Study Guide: An Antibody Fv Against a Helical AraC-Type Domain

The target is an AraC-type DNA-binding protein from Chitinophagaceae, a family of proteins that typically regulate transcription. The site poses a mixed problem. Its helices offer greasy side chains (Phe5, Ile9, Phe47, Ile51, Leu61, Phe101), but acids and bases such as Glu50, Glu62, Lys90 and Arg92 sit among them, and the chain ends nearby at Glu102. A binder has to bury the greasy parts without leaving charges badly matched. All structures and binding outcomes here are computer estimates, not laboratory measurements.

Residues are numbered sequentially along each chain. Each mutant is compared with the incumbent, the best-ranked design so far.

Target: MDRVFQFTIDNFRDPISLPQVAEIACMSVPAFCNYFKRSTKKTYIDFLNEIRIGCACNLLLETQQTVLDICYESGYNTMANFHKQFLKVKGRTPLQYRKAFE
Starting antibody, the first incumbent: VH: EVQLVESGGGLVQPGRSLRLSCAASGFDFSKKIMHWARQVPGKGLEWVSGIGTKGGSAEYADSVKGRFAMSRDNAKNSLYLEMNSLRTEDTALYYCAKHSGGYGKFDFGVLDVWGQGTTVTVSS VL: DIQMTQSPSSLSASVGDRVTITCRASQSIQIFLSWYQQKPGKAPKLLINSAAFLHSGVPPWFSGSGSGTDFTLTISSLQPEDFATYYCQQTNGESFTFGQGTKVEIK

Structure prediction before any mutation:
């Protein structure tokens, strides 16, 4: 588990696949998915999005980068998916989040 | 290296006001979100408030909302807490704390450096 | 404000014991939970960021786990310097509420 978390922190800005992470854990993909959900109570993909949105929040609060730049720096390829995941995780838009602590 | 030093605590009667200060050094204060927390003697920690890097907005715990006002002066590297309508339950050791983070860093709203605190006693 | 409930409120343990402290949020806070250690007369010190990630300089016998509403701090082999009070804190919302604390005492 610690190797999976460390790999995710080091690489979340880039594409990450389940086979990659399963290999880091020395498991098959089905075994990894079951193990990860049992241990964390969420899917790896949901965990990855929480890491990415956490990074986006930090950038929104502590820099003046545009929302578009933050989207790409957090590991998202489209603004639509970024906004969707940001709303799911934080319950507000990236701009609303920034303005709450400006 | 990073240092936070609180001051302005004291003994006051209920209903009165106090202003706390926090002097910051060893980091770029103007780029960091800052917080106040407090601790009743012999009890747990309570988050009080947080303020954005420009001082344009602040958030407050429900227990102090409407009575406390947080502000900052980035030119003086100083953080303030103006405490009005004080109650006996506001008696505590008050800490200022630095929000962790940097550009692209993996730090999510943690308080990585704390001052030593300043004591406020509200008693008749 | 999101309520954070720690369990137990206190415990007695011996050097070398495995210690487990739990923290429960009143609603999902995803991974946005931190752990702090506080010794008498001292300011709190950050131990764990984002549920599981050790802060710089924190000994390797500390670990954190959990997500959503249920979180655990584990001290795999309690050392003499680890007798302290431990607090969890959520940072998911706009308020940053603490748990009530868990005091770890020498048996």
């Amino acid at each position: 588990m610690d190797r999976v978390f460390q790999f995710t922190i080091d690489n979340f800005r880039d594409p990450i696949s389940l086979p990659q992470v399963a290999e880091i854990a020395c498991m098959s993909v089905p075994a990894f998915c079951n193990y990860f959900k049992r241990s964390t109570k969420k899917t790896y993909i949901d965990f990855l999005n929480e890491i990415r949105i956490g990074c986006a929040c930090n950038l929104l609060l502590e820099t003046q980068q545009t929302v578009l730049d933050i989207c790409y720096e957090s590991g998202y390829n489209t603004m639509a998916n970024f906004h969707k995941q940001f709303l799911k995780v934080k319950g507000r838009t990236p701009l609303q989040y920034r303005k709450a602590f400006e | 290296e990073v240092q936070l030093v609180e001051s302005g605590g004291g003994l006051v009667q209920p209903g009165r006001s106090l202003r706390l200060s926090c002097a910051a050094s060893g980091f770029d204060f103007s780029k960091k979100i800052m917080h106040w927390a407090r601790q009743v003697p012999g009890k747990g920690l309570e988050w009080v408030s947080g303020i954005g890097t420009k001082g344009g907005s602040a958030e407050y715990a429900d227990s102090v909302k409407g009575r406390f006002a947080m502000s900052r002066d980035n030119a003086k590297n100083s953080l303030y807490l103006e405490m009005n309508s004080l109650r006996t339950e506001d008696t505590a050791l008050y800490y200022c704390a630095k929000h962790s983070g940097g550009y692209g860093k993996f730090d999510f709203g943690v308080l990585d450096v704390w001052g030593q605190g300043t004591t406020v006693t509200v008693s008749s | 404000d999101i309520q954070m409930t720690q369990s137990p409120s206190s415990l007695s343990a011996s050097v070398g014991d495995r210690v487990t402290i739990t923290c429960r949020a009143s609603q999902s806070i995803q991974i946005f939970l931190s752990w702090y250690q506080q010794k008498p007369g001292k300011a709190p010190k950050l131990l764990i960021n984002s549920a599981a990630f050790l802060h710089s300089g924190v000994p390797p016998w500390f670990s954190g786990s959990g997500s959503g509403t249920d979180f655990t701090l584990t001290i795999s082999s309690l050392q003499p310097e680890d007798f302290a009070t431990y607090y969890c804190q959520q940072t998911n919302g706009e308020s940053f509420t603490f748990g009530q604390g868990t005091k770890v005492e020498i048996k």

1. In CDR-H3, what does heavy G104F + heavy F106Y do? Prediction: the mutant ranks about level with the incumbent, which stays. Heavy Phe106 lies against the target's Ile9 and Ile51; as Tyr it moves to Phe12, while the new heavy Phe104 covers Ile9. One aromatic contact seems to replace another, which may be why little changes.

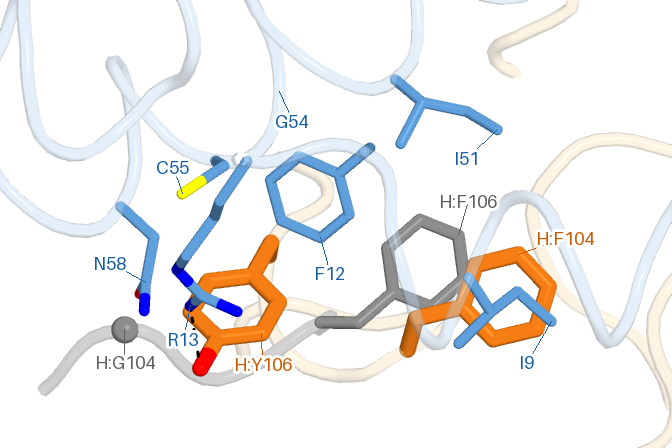
Heavy G104F + F106Y in close-up, with the old side chains gray, the new ones orange, and target residues including Ile9, Phe12 and Ile51 blue. The close-ups each come from a single predicted structure, whose polar contacts are dashed; some don't hold up in repeat predictions, and the text doesn't count them.

2. How does the incumbent respond to heavy H99F + heavy G109L, also in CDR-H3? Prediction: the mutant ranks better and becomes the incumbent. Heavy Gly109 has no steady target contact, whereas Leu109 rests on the target's Cys57. Residue 99 makes only slight contact near Glu62 before and after. The added apolar contact from Leu109 may help, but the two substitutions are not separated.

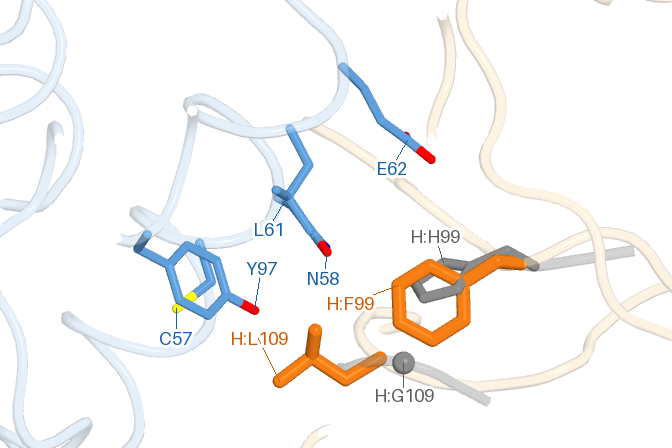
Heavy H99F + G109L in close-up, with target residues including Cys57, Leu61 and Glu62.

3. Can CDR-L1 accept light I31Y + light F32N? Prediction: this pair is harmful, and the incumbent stays. Light Ile31 packs against the target's Glu50 and Ile51 and has a backbone hydrogen bond to Glu50; light Phe32 covers Gly54 and Val89. The mutant's pose is too uncertain to read new contacts. Polar Asn is probably a poor stand-in for Phe on an apolar surface, though the pair cannot be split.

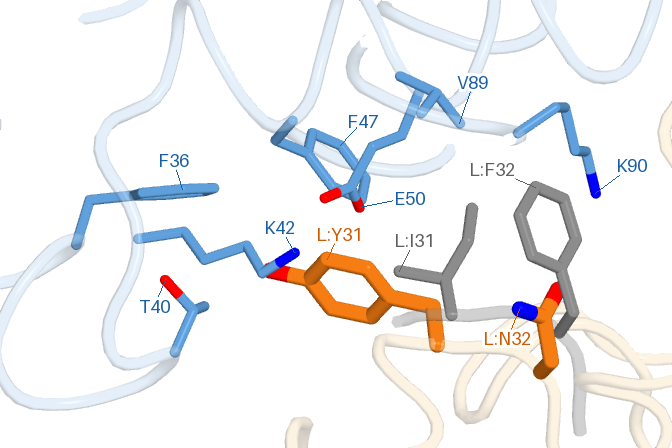
Light I31Y + F32N in close-up, with target residues including Phe47, Glu50 and Val89.

4. What follows from heavy S57K + heavy Y103R + light A52V, in CDR-H2, CDR-H3 and CDR-L2? Prediction: a large gain, so the mutant is the new incumbent. The side chain of heavy Ser57 hydrogen-bonds to the backbone of the target's Ala100 and Glu102. Lys57 gives that up, lies along Ala100 and Phe101, and keeps the backbone pairing with Glu102. Light Val52 holds Phe5 and adds Phe47, while heavy residue 103 has no steady contact either way. Extra apolar reach at 57 and 52 may contribute, but no single substitution can take the credit.

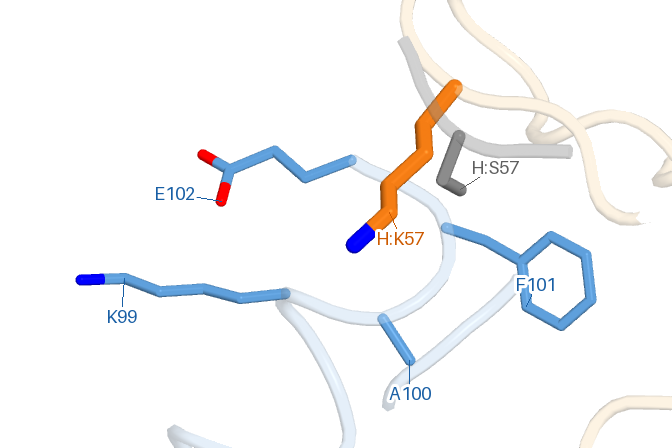
Heavy S57K in close-up, with target residues Lys99, Ala100, Phe101 and Glu102.

5. Does heavy T53V + light Q30K, in CDR-H2 and CDR-L1, change the ranking? Prediction: the pair is harmless but brings no clear gain, so the incumbent stays. Heavy Val53 sits on the target's Glu62 just as Thr53 does. Light Gln30 touches Glu50; Lys30 keeps that contact and adds Val89. A positive charge beside Glu50 is reasonable chemistry, yet it earns no visible advantage in this pairing.

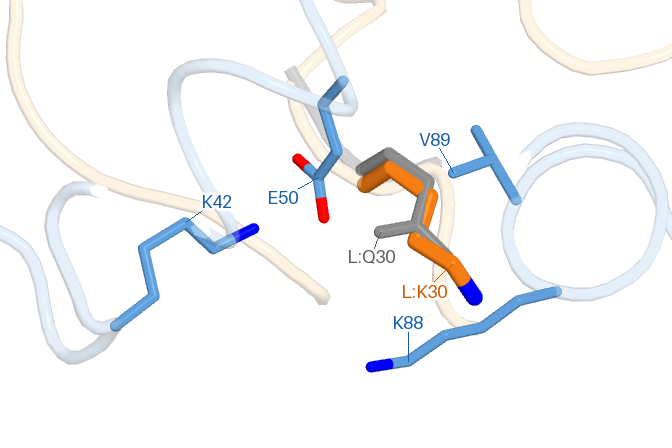
Light Q30K in close-up, with target residues Lys42, Glu50, Lys88 and Val89.

6. What happens with heavy S100P + light F53V, in CDR-H3 and CDR-L2? Prediction: the modelled interaction gets weaker, and the incumbent stays. Light Phe53 spans the target's Phe5, Ile9, Phe47 and Ile51, but the smaller Val53 reaches only Ile9. Elsewhere, heavy Lys32 loses its salt bridge with Glu62 and heavy Leu109 leaves Cys57. The shrunken side chain is a likely contributor, although Pro100 may share the blame.

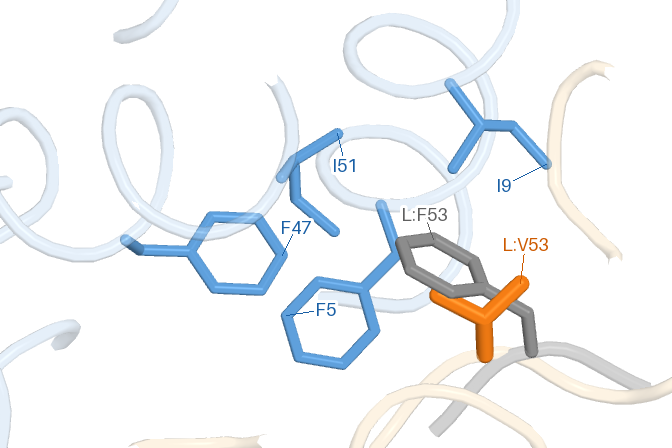
Light F53V in close-up, with target residues Phe5, Ile9, Phe47 and Ile51.

7. Light Q30K returns, now as heavy F106H + light Q30K, in CDR-H3 and CDR-L1. Is this pairing different? Prediction: predicted affinity increases, and the mutant takes over as incumbent. In the incumbent, heavy Phe106 has no steady target contact; His106 settles on the target's Ile9 and Asp10. Light Lys30 again touches Glu50 and Val89. His may suit a spot that is part apolar, part acidic, but the gain belongs to the pair.

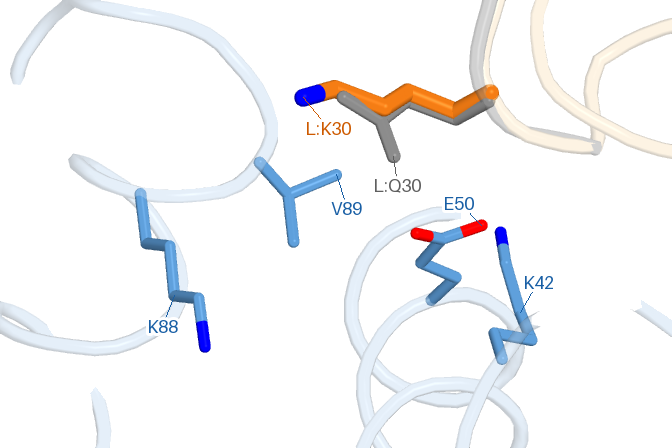
Light Q30K in close-up, drawn with target residues Lys42, Glu50, Lys88 and Val89.

8. How does the incumbent take heavy F99A + light I31E, in CDR-H3 and CDR-L1? Prediction: a large loss, so the incumbent stays. Heavy Phe99 packs on the target's Glu62, and light Ile31 on Glu50 and Ile51, with its backbone hydrogen bond to Glu50. Neither replacement has a pose clear enough to interpret. Placing Glu near the target's own Glu50 probably adds repulsion, but losing the Phe99 ring may matter too.

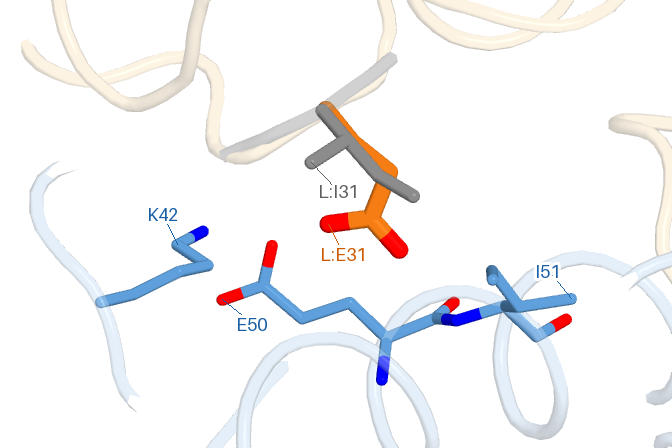
Light I31E in close-up, with the variant laid onto the earlier design's pose and target residues Lys42, Glu50 and Ile51.

9. Can heavy F108T + light F53L, in CDR-H3 and CDR-L2, hold the interface? Prediction: the mutant ranks about the same, and the incumbent stays. Heavy Phe108 covers the target's Phe12, Gly54, Cys55 and Asn58; Thr108 retains only Gly54 and Asn58. Light Leu53 keeps Phe5 and Ile9 but drops Phe47 and Ile51. Heavy Leu109 gains a backbone hydrogen bond to Asn58, which may offset some of the lost packing.

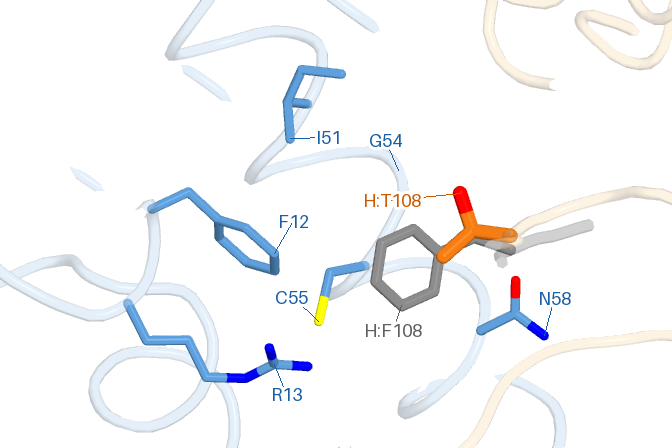
Heavy F108T in close-up, with target residues including Phe12, Gly54, Cys55 and Asn58.

10. What does heavy G52F + light F53S do, in CDR-H2 and CDR-L2? Prediction: the mutant ranks worse, and the incumbent stays. Heavy Phe52 does gain packing on the target's Phe101, which Gly52 hardly reaches. Light Ser53, however, keeps only Ile9 of Phe53's four contacts. A small polar side chain is a likely poor fit for this greasy pocket, and the new aromatic ring does not make up the difference.

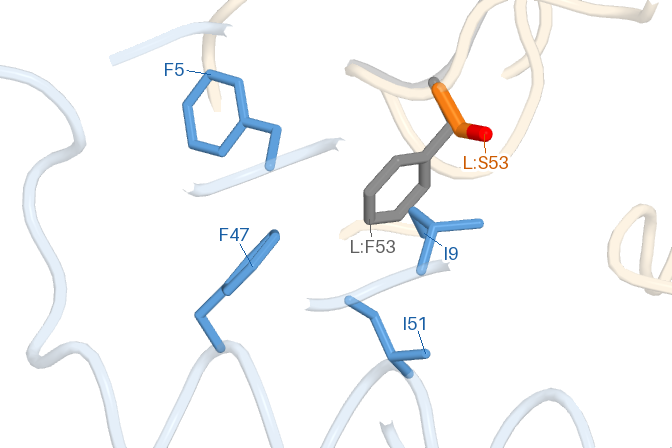
Light F53S in close-up, with target residues Phe5, Ile9, Phe47 and Ile51.

11. What if a charge is given up, in heavy T53V + light E94L, in CDR-H2 and CDR-L3? Prediction: a predicted gain, and the mutant becomes the incumbent. Light Glu94 forms a salt bridge with the target's Arg92; Leu94 abandons it and packs on Ala100 and Phe101 instead. Heavy residue 53 stays on Glu62 throughout. Apolar burial may be worth more here than the ion pair, though the substitutions arrive together.

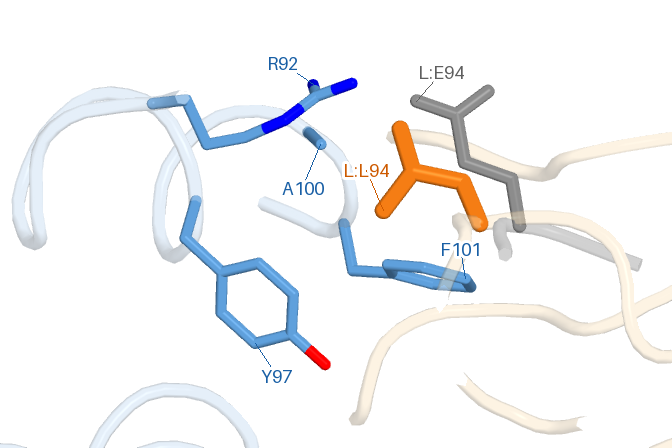
Light E94L in close-up, with target residues Arg92, Tyr97, Ala100 and Phe101.

12. Does heavy S100G + heavy G101S + light S95P, in CDR-H3 and CDR-L3, alter the ranking? Prediction: no clear change, so the incumbent stays. Heavy residue 100 keeps its backbone hydrogen bond to the target's Asn58, as a bond made by the backbone can when the side chain goes. Heavy residue 101 touches the target only lightly, and light residue 95 not steadily at all.

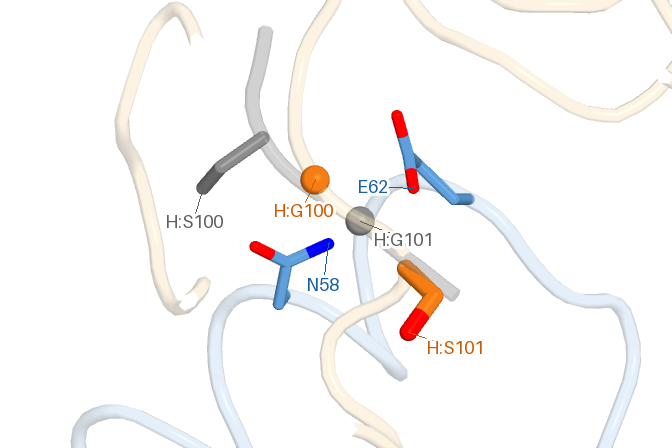
Heavy S100G + G101S in close-up, from the mutant that also carries light S95P, with target residues Asn58 and Glu62.

13. And heavy S100G + heavy G101S without the light-chain change? Prediction: the mutant is again level with the incumbent, which stays. The backbone hydrogen bond from heavy residue 100 to the target's Asn58 persists. Heavy Arg103 picks up a salt bridge with Glu73 and a hydrogen bond to Gln65, yet these bring no visible benefit.

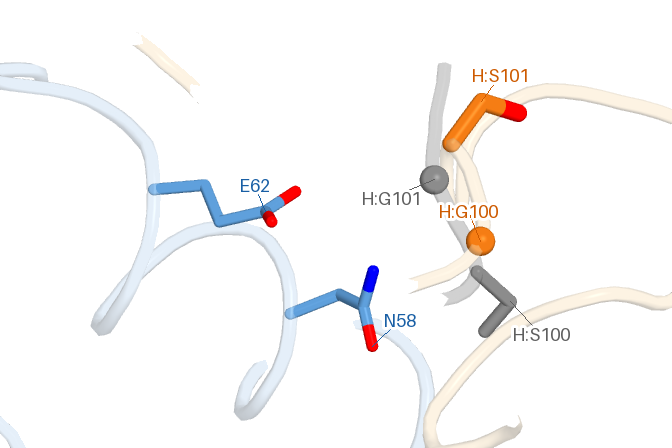
Heavy S100G + G101S in close-up, without the light-chain change, with target residues Asn58 and Glu62.

14. How does heavy I33V + heavy S100G + light F96W fare, in CDR-H1, CDR-H3 and CDR-L3? Prediction: the trio is harmless but not an improvement, and the incumbent stays. Heavy Ile33 packs on the target's Leu61, Glu62 and Phe101; the shorter Val33 keeps only Glu62, along with the backbone hydrogen bond to it. Heavy Phe99 gains contact with Asn58, which may compensate. Light residue 96 has no steady contact in either form.

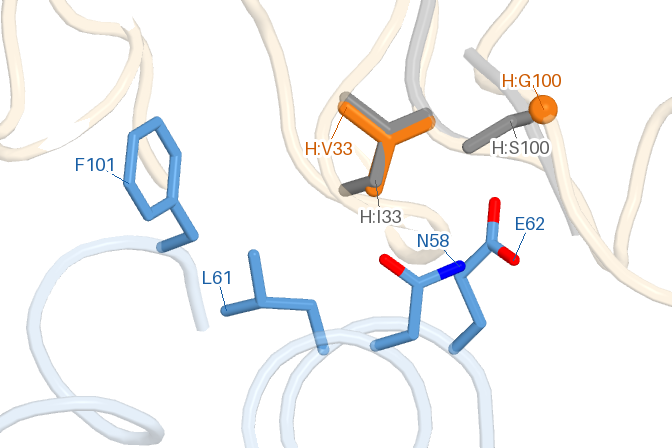
Heavy I33V + S100G in close-up, with target residues Asn58, Leu61, Glu62 and Phe101.

15. Can an aromatic ring replace the lysine in light K30Y + light T91S, in CDR-L1 and CDR-L3? Prediction: the modelled interaction is essentially unchanged, so the incumbent stays. Light Tyr30 still covers the target's Glu50 and Val89, and its side chain adds a hydrogen bond to the backbone of Lys88. Light Ser91 gains a backbone hydrogen bond to Lys90. Against this, heavy Ile33 loses Phe101.

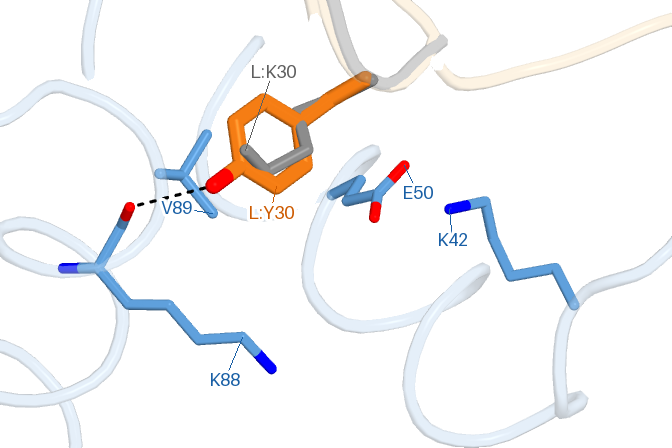
Light K30Y in close-up, with target residues Lys42, Glu50, Lys88 and Val89.

16. Do added charges help in heavy G56K + light N92D, in CDR-H2 and CDR-L3? Prediction: the mutant ranks about equal, and the incumbent stays. Light Asp92 keeps the backbone hydrogen bond to the target's Lys90 and adds a salt bridge with it, as opposite charges allow. Heavy Lys56 gains a backbone pairing with Glu102. Light Lys30, however, no longer packs on Val89. The contacts do not fully explain why these additions yield so little.

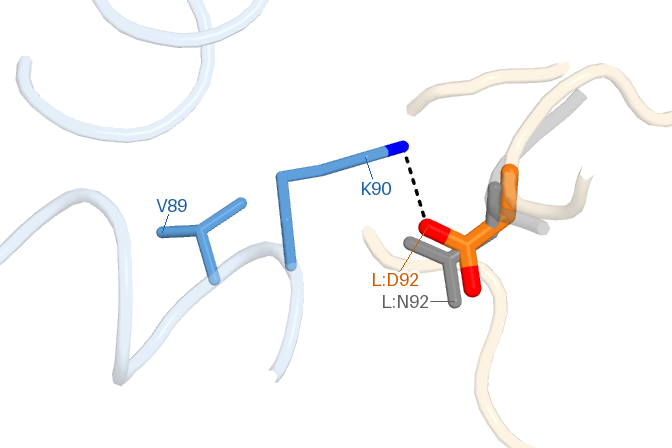
Light N92D in close-up, with target residues Val89 and Lys90.

17. Is a larger ring better, in heavy G50N + light F53W, in CDR-H2 and CDR-L2? Prediction: predicted affinity decreases, and the incumbent stays. Light Trp53 keeps the target's Ile9, Phe47 and Ile51 but loses Phe5, perhaps because its bulk fits less well. Heavy residue 50 barely meets Phe101 in either form, while heavy Ile33 and Val53 both lose their contacts with Glu62. The fault could lie with either substitution.

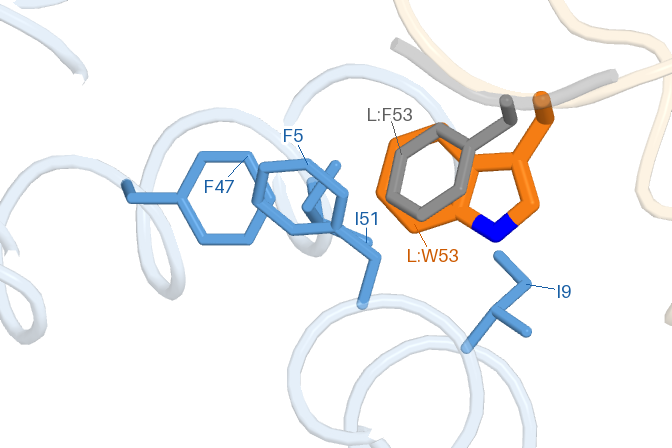
Light F53W in close-up, with target residues Phe5, Ile9, Phe47 and Ile51.

The best design overall is the mutant from question 11, predicted to rank far better than the starting antibody. It carries heavy T53V, S57K, H99F, Y103R, F106H and G109L, with light Q30K, A52V and E94L.

Final antibody: VH: EVQLVESGGGLVQPGRSLRLSCAASGFDFSKKIMHWARQVPGKGLEWVSGIGVKGGKAEYADSVKGRFAMSRDNAKNSLYLEMNSLRTEDTALYYCAKFSGGRGKHDFLVLDVWGQGTTVTVSS VL: DIQMTQSPSSLSASVGDRVTITCRASQSIKIFLSWYQQKPGKAPKLLINSAVFLHSGVPPWFSGSGSGTDFTLTISSLQPEDFATYYCQQTNGLSFTFGQGTKVEIK

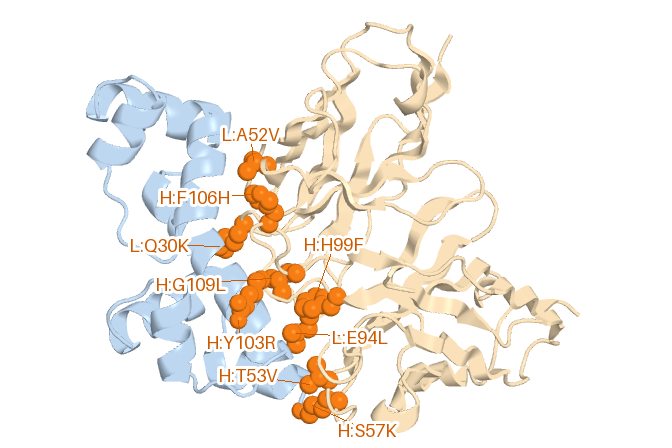
The whole final complex, with the target pale blue, the binder pale orange, and side chains that differ from the start shown as orange spheres.

What does this target want from a binder? The predictions favor a greasy light-chain surface over its helices. Light position 53 wants Phe: Leu holds level in its one pairing, while Val, Ser and Trp all appear in weaker mutants, and all three lose Phe5. Light Ile31 and Phe32 are best kept, since mutants with Tyr or Glu at 31, or Asn at 32, fall behind, though always with a partner change. Light 52 and 94 appear to suit Val and Leu.

On the heavy chain, the favored design has Lys57 along the target's C-terminal end, Phe99 near Glu62, His106 on Ile9 and Leu109 on Cys57. Each arrived with other substitutions, so its own share is unsettled. Heavy position 100 tolerates Gly, consistent with its contact coming from the backbone; Pro appears only in a weaker mutant. Light position 30 accepts Lys or Tyr.

The predictions advise against placing an acid at light 31, beside the target's Glu50, or trimming light Phe53 to something small or polar. They also caution against counting on extra salt bridges: several appear without improving the ranking, and one is lost in a mutant that ranks better.